The target was UPF0270 protein Pput_3967 from Pseudomonas putida.

Target sequence: MLIPYDQLQAETLTRLIEDFVTRDGTDNGDDTPLETRVLRVRQALAKGQAFILFDLESQQCQLLAKHDVPRELLE

Starting nanobody sequence: EVQLVESGGGLVQPGGSLRLSCAASGFTISSYWMSWVRQAPGKGLEWIGRITPDGDKGYNPSLKSLVTISRDNSKNTLYLQMNSLRAEDTATYYCARWDEYHGGYPVILSPYWGQGTTVTVSS

A model of the two together, with the target as the first chain:
Amino acid sequence: MLIPYDQLQAETLTRLIEDFVTRDGTDNGDDTPLETRVLRVRQALAKGQAFILFDLESQQCQLLAKHDVPRELLE
Amino acid sequence: EVQLVESGGGLVQPGGSLRLSCAASGFTISSYWMSWVRQAPGKGLEWIGRITPDGDKGYNPSLKSLVTISRDNSKNTLYLQMNSLRAEDTATYYCARWDEYHGGYPVILSPYWGQGTTVTVSS
């Protein structure tokens, strides 16, 4: 189930973004600061390039790039 | 215990209107983020909208012109007003409470769900 990112509590959205950037970890010699990676994700959400997916079975929200979202959820 | 009971579903003609109710017990609805969700036969869940404790409302952009969320805090009841109903609005409608808990990590949204109320739009 997709949830518009601006319909979440700001604290919840921030935590989801921070968890996403730490799990997506770029340990390949990329030392991009956490704050910069967070900003890039916020911009992607605002531009419709990333989405918040709520999964009922796991009861968790997941941040996904648009191309990773199941097509049935995109209408 | 926390309970949510949806009601007001039924058969309605295309173009008609219907108001669904969600009676809450075991908690105060004005203290939580409350939402409506639906599931059409053979389809996945679709988020309809939510109301915050402060009364701020947000909707799925594809449904925004068709639905209105409201609540009556004296009755501890959430409402979904639906207008200009179409056959594609046939679904089971659920109300949900969004829980947040602390722990220093992303909050798991663990909505409490009712049993649902079924709306059938047919001529």

All structures and binding outcomes here were computed rather than measured, so experiments might tell a different story.

With Y105R in its CDR3 (numbering each chain sequentially), the binder was predicted to bind less avidly than the starting design. The change replaced an aromatic ring with a flexible, positively charged side chain. Neither version could be placed reliably on the target, so contacts offered no explanation. The start remained the incumbent, the best design so far.

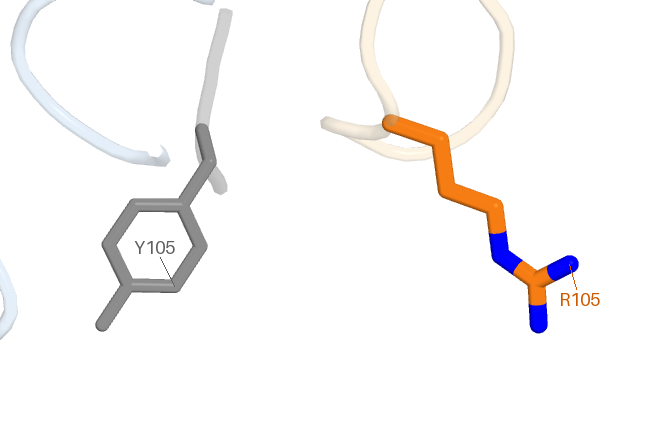
Y105R, with the old binder laid onto the new pose, the old side chain gray and the new one orange; target residues, blue in close-ups, were too distant to draw. In every panel, a dashed line is a polar contact in that particular model; the description keeps to bonds found in a majority of the models.

P111Y yielded a mutant expected to grip the target less firmly than the incumbent. A large aromatic residue took the place of a rigid CDR3 proline, but the binding pose stayed uncertain, leaving the cause unknown.

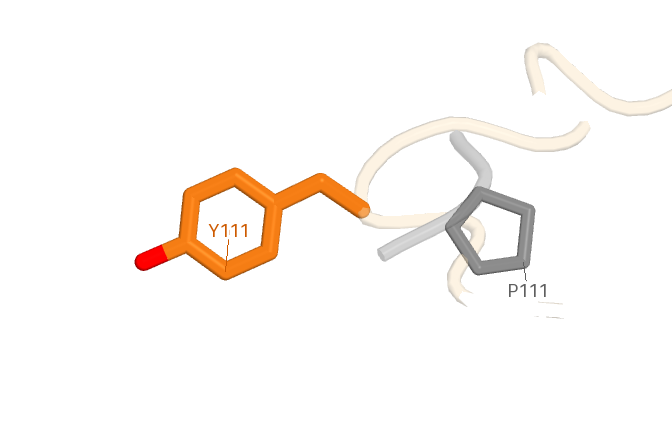
P111Y, with the old binder laid onto the new pose and no target residue near enough to draw.

The mutant carrying P106T, also in CDR3, far outperformed the incumbent in predicted binding. A credible pose emerged, with T106 resting against target Q60. Proline restricts the backbone and lacks an amide hydrogen, so replacing it may have let the loop adopt a shape that suited the target. P106T was carried forward.

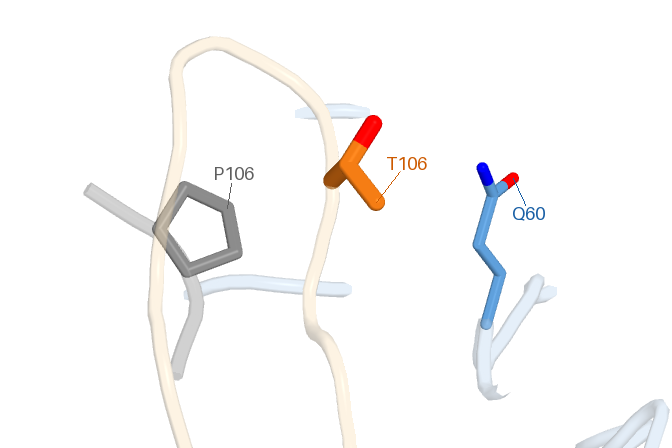
P106T beside target Q60, with the old binder laid onto the new pose.

When P111S was applied to this new incumbent, modelled binding weakened. Proline had grazed target L56 and Q59, whereas serine brushed only Q59. Elsewhere, binder W98 gained packing and R50 traded a hydrogen bond to the target's D6 backbone for one to Q7. Binder W47 lost its packing against target I3 and its hydrogen bond to Q7, which may have outweighed the gains.

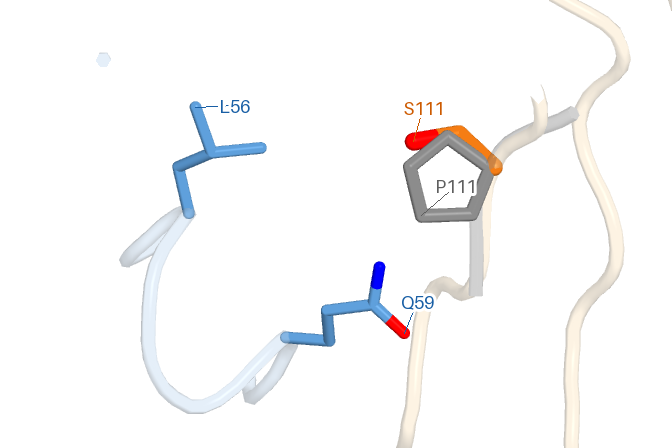
P111S with target L56 and Q59.

Once E100D was present in CDR3, the binder's predicted hold loosened sharply. Aspartate, one carbon shorter than glutamate, kept the hydrogen bond to target T12 but no longer packed against it. Hydrogen bonds from binder W47, R50 and Y59 to target D6 or Q7 also disappeared, suggesting that the shorter reach shifted the wider interface.

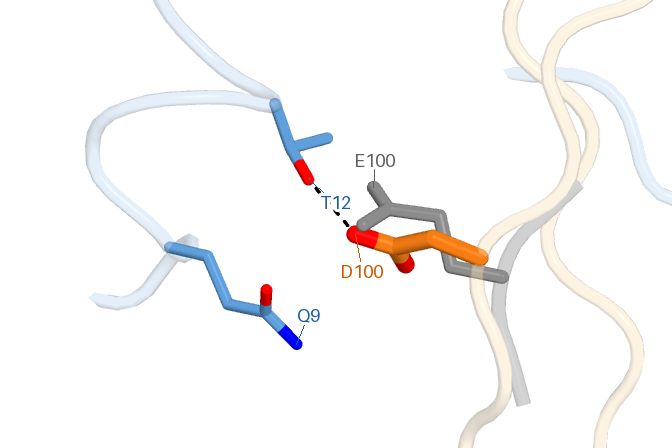
E100D with target Q9 and T12.

With S110R, the binder was expected to bind more avidly. This CDR3 position exchanged a hydrogen bond to target Q59 for packing against the same residue, something arginine's long side chain allows. Binder E100 also gained a hydrogen bond to target Q9 and P111 settled against F54, while Y105 lost its packing with D19. The benefit may have come from these neighbouring adjustments, since no salt bridge appeared. S110R joined P106T in the incumbent.

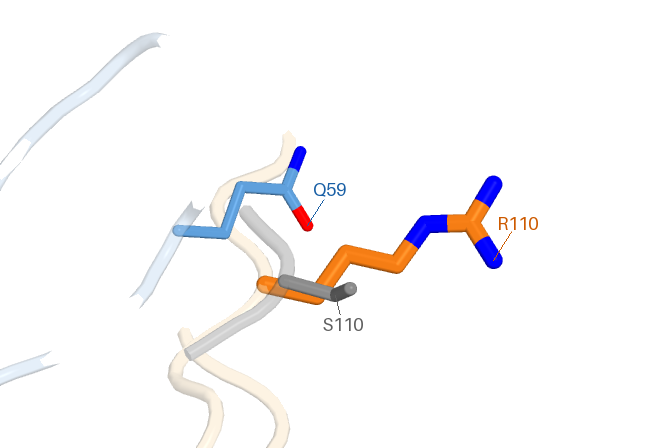
S110R with target Q59.

E100L produced a mutant whose computed grip was less firm than the incumbent's. Leucine still lay against target T12 but could not make glutamate's hydrogen bonds to Q9 and T12. Together with the aspartate mutant, this suggested that the position needed both reach and a polar tip.

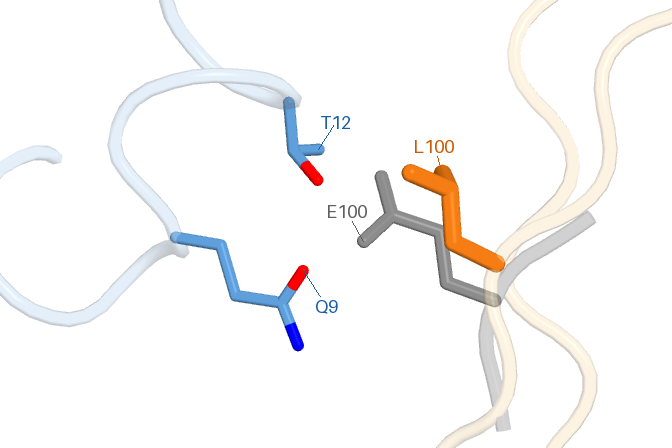
E100L with target Q9 and T12.

The mutant bearing W98Y fell far short of the incumbent in predicted binding. This CDR3 tryptophan had covered target M1 and F54, and with tyrosine there was no longer a dependable pose. The broad indole ring probably fitted that hydrophobic patch in a way the smaller, more polar phenol could not.

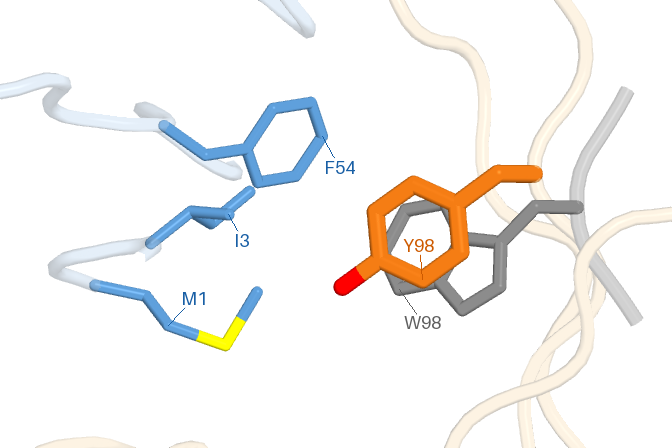
W98Y with target M1, I3 and F54.

When R50T was introduced in CDR2, modelled binding weakened greatly. Arginine had hydrogen-bonded to the backbone of target D6 and Q7 and leaned against Q7, while the threonine mutant could not be positioned with confidence. Threonine can donate a hydrogen bond too, but it was presumably too short to span the gap.

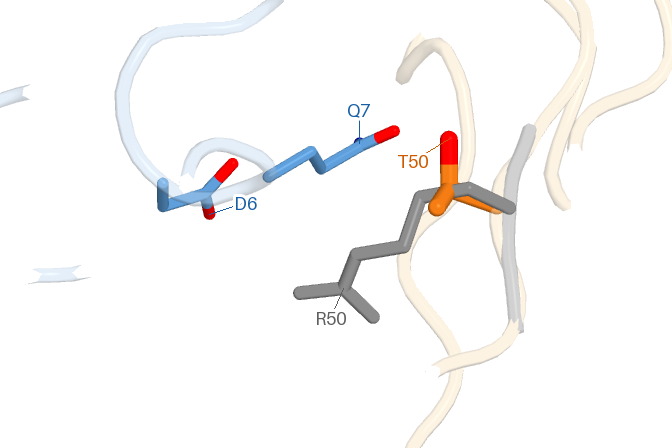
R50T with target D6 and Q7, the mutant laid onto the earlier design's pose.

With P111G in place, the predicted hold became much looser. Proline had been pressing against target F54 and Q59, but glycine only skimmed Q59. Although binder L45 gained contact with target L56, E100 lost its bond to Q9 and sat near the like charge of target E11. Glycine likely cost the loop both packing surface and stiffness.

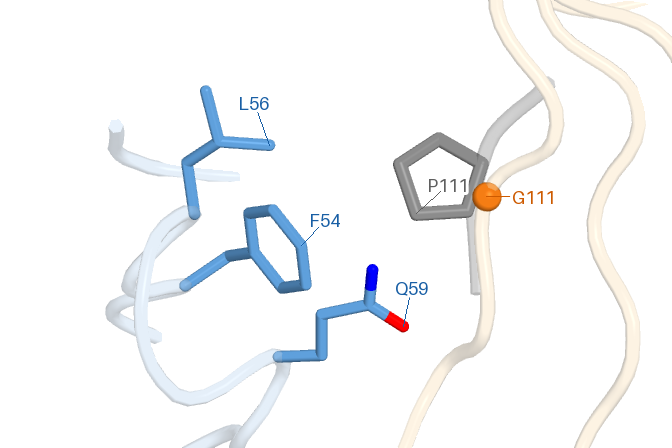
P111G with target F54, L56 and Q59.

With G104W in CDR3, the binder was predicted to bind less avidly. The glycine backbone had formed a hydrogen bond to target R15, which tryptophan scarcely reached, and the bond from binder E100 to target Q9 vanished too. Glycine permits backbone angles that other residues resist, and the loop may have relied on that freedom.

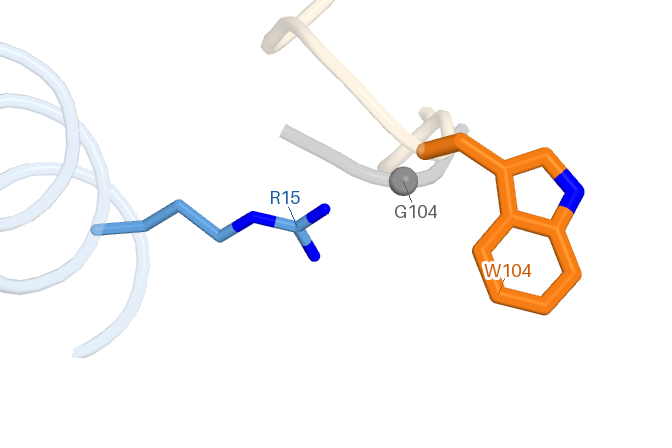
G104W with target R15.

R50G gave a mutant expected to grip far less firmly than the incumbent. Arginine's bonds to the target's D6 and Q7 backbone gave way to a glancing contact with Q7. Binder W33 and I51 formed new hydrogen bonds to Q7, but W47 lost its own, and some packing against target M1 and Q9 went too. As with threonine, nothing seemed to make up for the long hydrogen-bond donor.

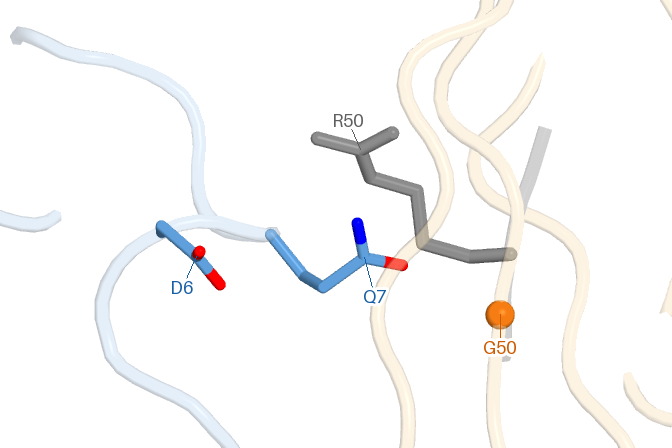
R50G with target D6 and Q7.

The mutant carrying T52F in CDR2 outperformed the incumbent in modelled binding. Threonine had made no consistent contact, whereas phenylalanine lay against target L8 and Q9. The framework also engaged further, with binder L45 meeting target L56, and N60 and P61 meeting P4. These gains apparently outweighed the loss of contacts from binder W33 and E100 to target Q9 and from P111 to Q59. T52F was kept alongside P106T and S110R.

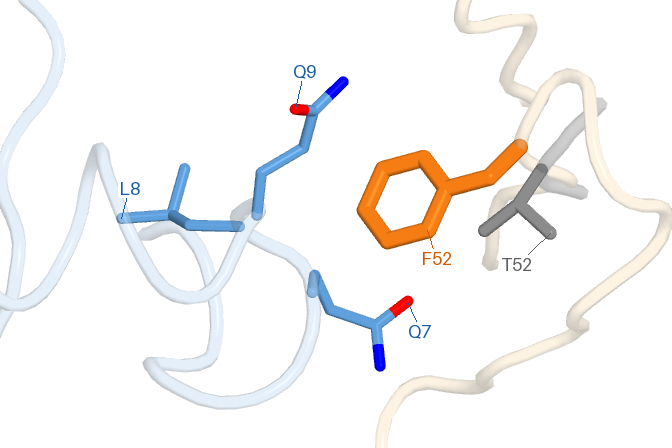
T52F with target Q7, L8 and Q9.

When L109Y was applied in CDR3, predicted binding weakened markedly. Tyrosine retained leucine's packing against target F54 and C61 and its backbone pairing with Q59, and even added contact with L8. Nearby, binder V107 moved its packing from target C61 to T12. The contacts did not readily explain so large a drop, though the bigger ring may have crowded the site.

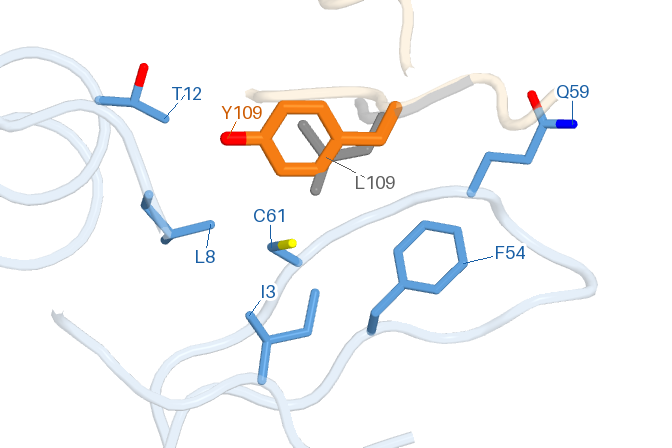
L109Y with target I3, L8, T12, F54, Q59 and C61.

Once L109N was present, the computed hold slackened greatly. Asparagine lost the packing against target F54 and C61 and the backbone bond to Q59, merely brushing Q59 and Q60. Binder H102, T106 and V107 also lost interactions with target R15, Q60 and L16, respectively. Leucine thus seemed to anchor much of CDR3 through both its size and its hydrophobicity.

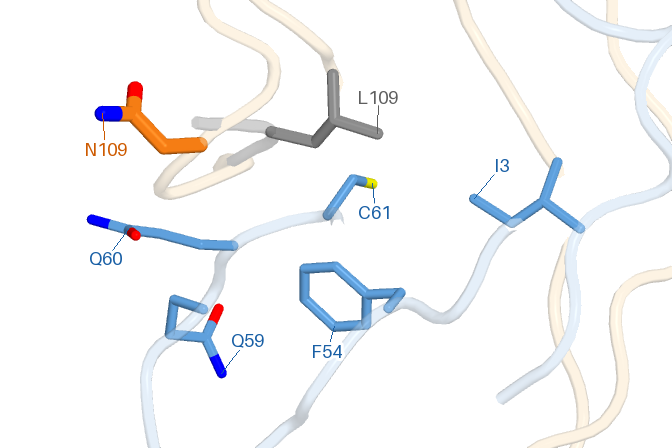
L109N with target I3, F54, Q59, Q60 and C61.

With Y105G, the binder was expected to bind about as well as before. Tyrosine and glycine alike made only faint contact with target D19, and binder V107 picked up packing against T12. The ring appeared to contribute little in this design, and the incumbent stayed.

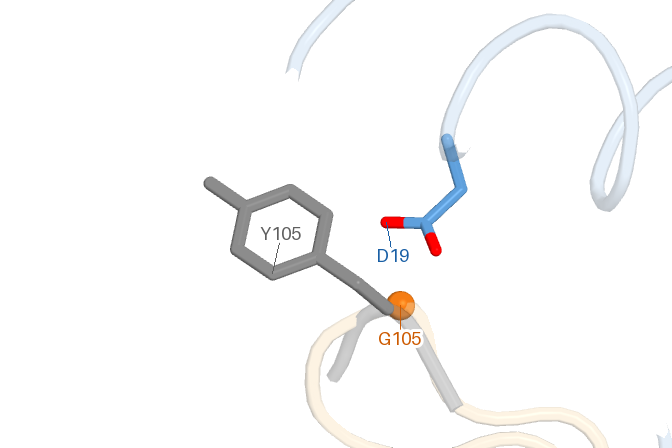
Y105G with target D19.

R110D yielded a mutant predicted to grip about as firmly as the incumbent. Arginine by now only grazed target Q59, while aspartate hydrogen-bonded to it, and binder V107 again gained contact with T12. Tolerance of a charge reversal suggested that positive charge was not what mattered here. The incumbent kept R110.

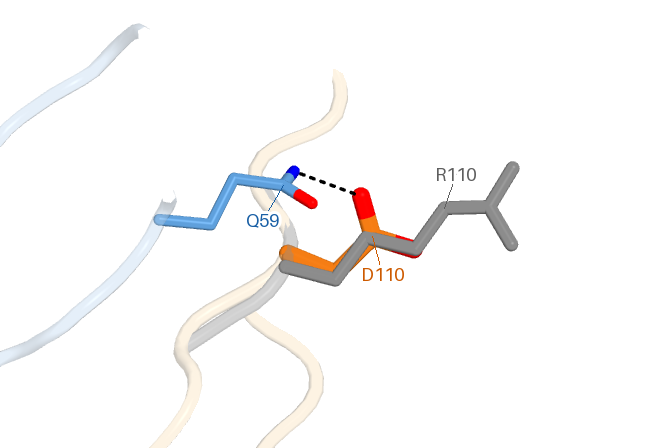
R110D with target Q59.

The best design overall combined T52F, P106T and S110R. It was predicted to bind far better than the start, and its interface was modelled with confidence.

Final sequence: EVQLVESGGGLVQPGGSLRLSCAASGFTISSYWMSWVRQAPGKGLEWIGRIFPDGDKGYNPSLKSLVTISRDNSKNTLYLQMNSLRAEDTATYYCARWDEYHGGYTVILRPYWGQGTTVTVSS

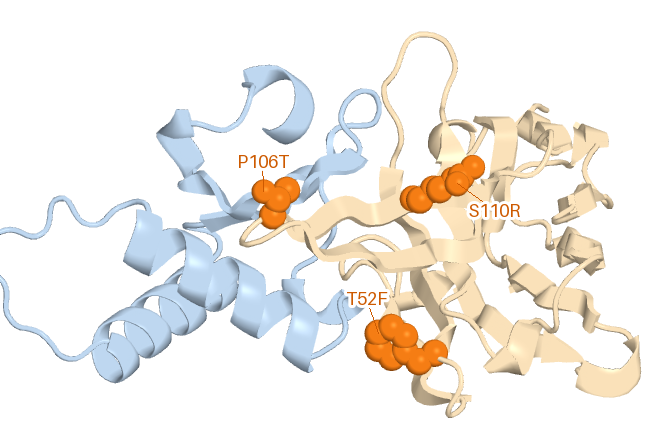
The whole final complex, with the target pale blue, the binder pale orange and the side chains that differ from the start as orange spheres.

Against this target, the predictions favored a CDR3 whose backbone paired with the target's strand, V107 with C61 and L109 with Q59, helped by threonine rather than proline at binder position 106. They favored closely fitted hydrophobic side chains, W98, L109 and P111, around target F54. Along the target's helix, binder E100 supplied length and a polar tip for T12, H102 bonded to R15, and glycine suited position 104.

At the target's N-terminal end, the predictions favored a long hydrogen-bond donor, binder R50, for the D6 and Q7 backbone, and an aromatic ring at 52 for L8 and Q9. Framework residues, including L45 and W47, covered the surface around target M1. Binder positions 105 and 110 were more forgiving, accepting glycine and aspartate, respectively. The changes to avoid, by these predictions, were shortening R50 or E100, making position 100 nonpolar, shrinking W98, adding bulk at 104, replacing P111, and putting a larger or polar side chain at 109.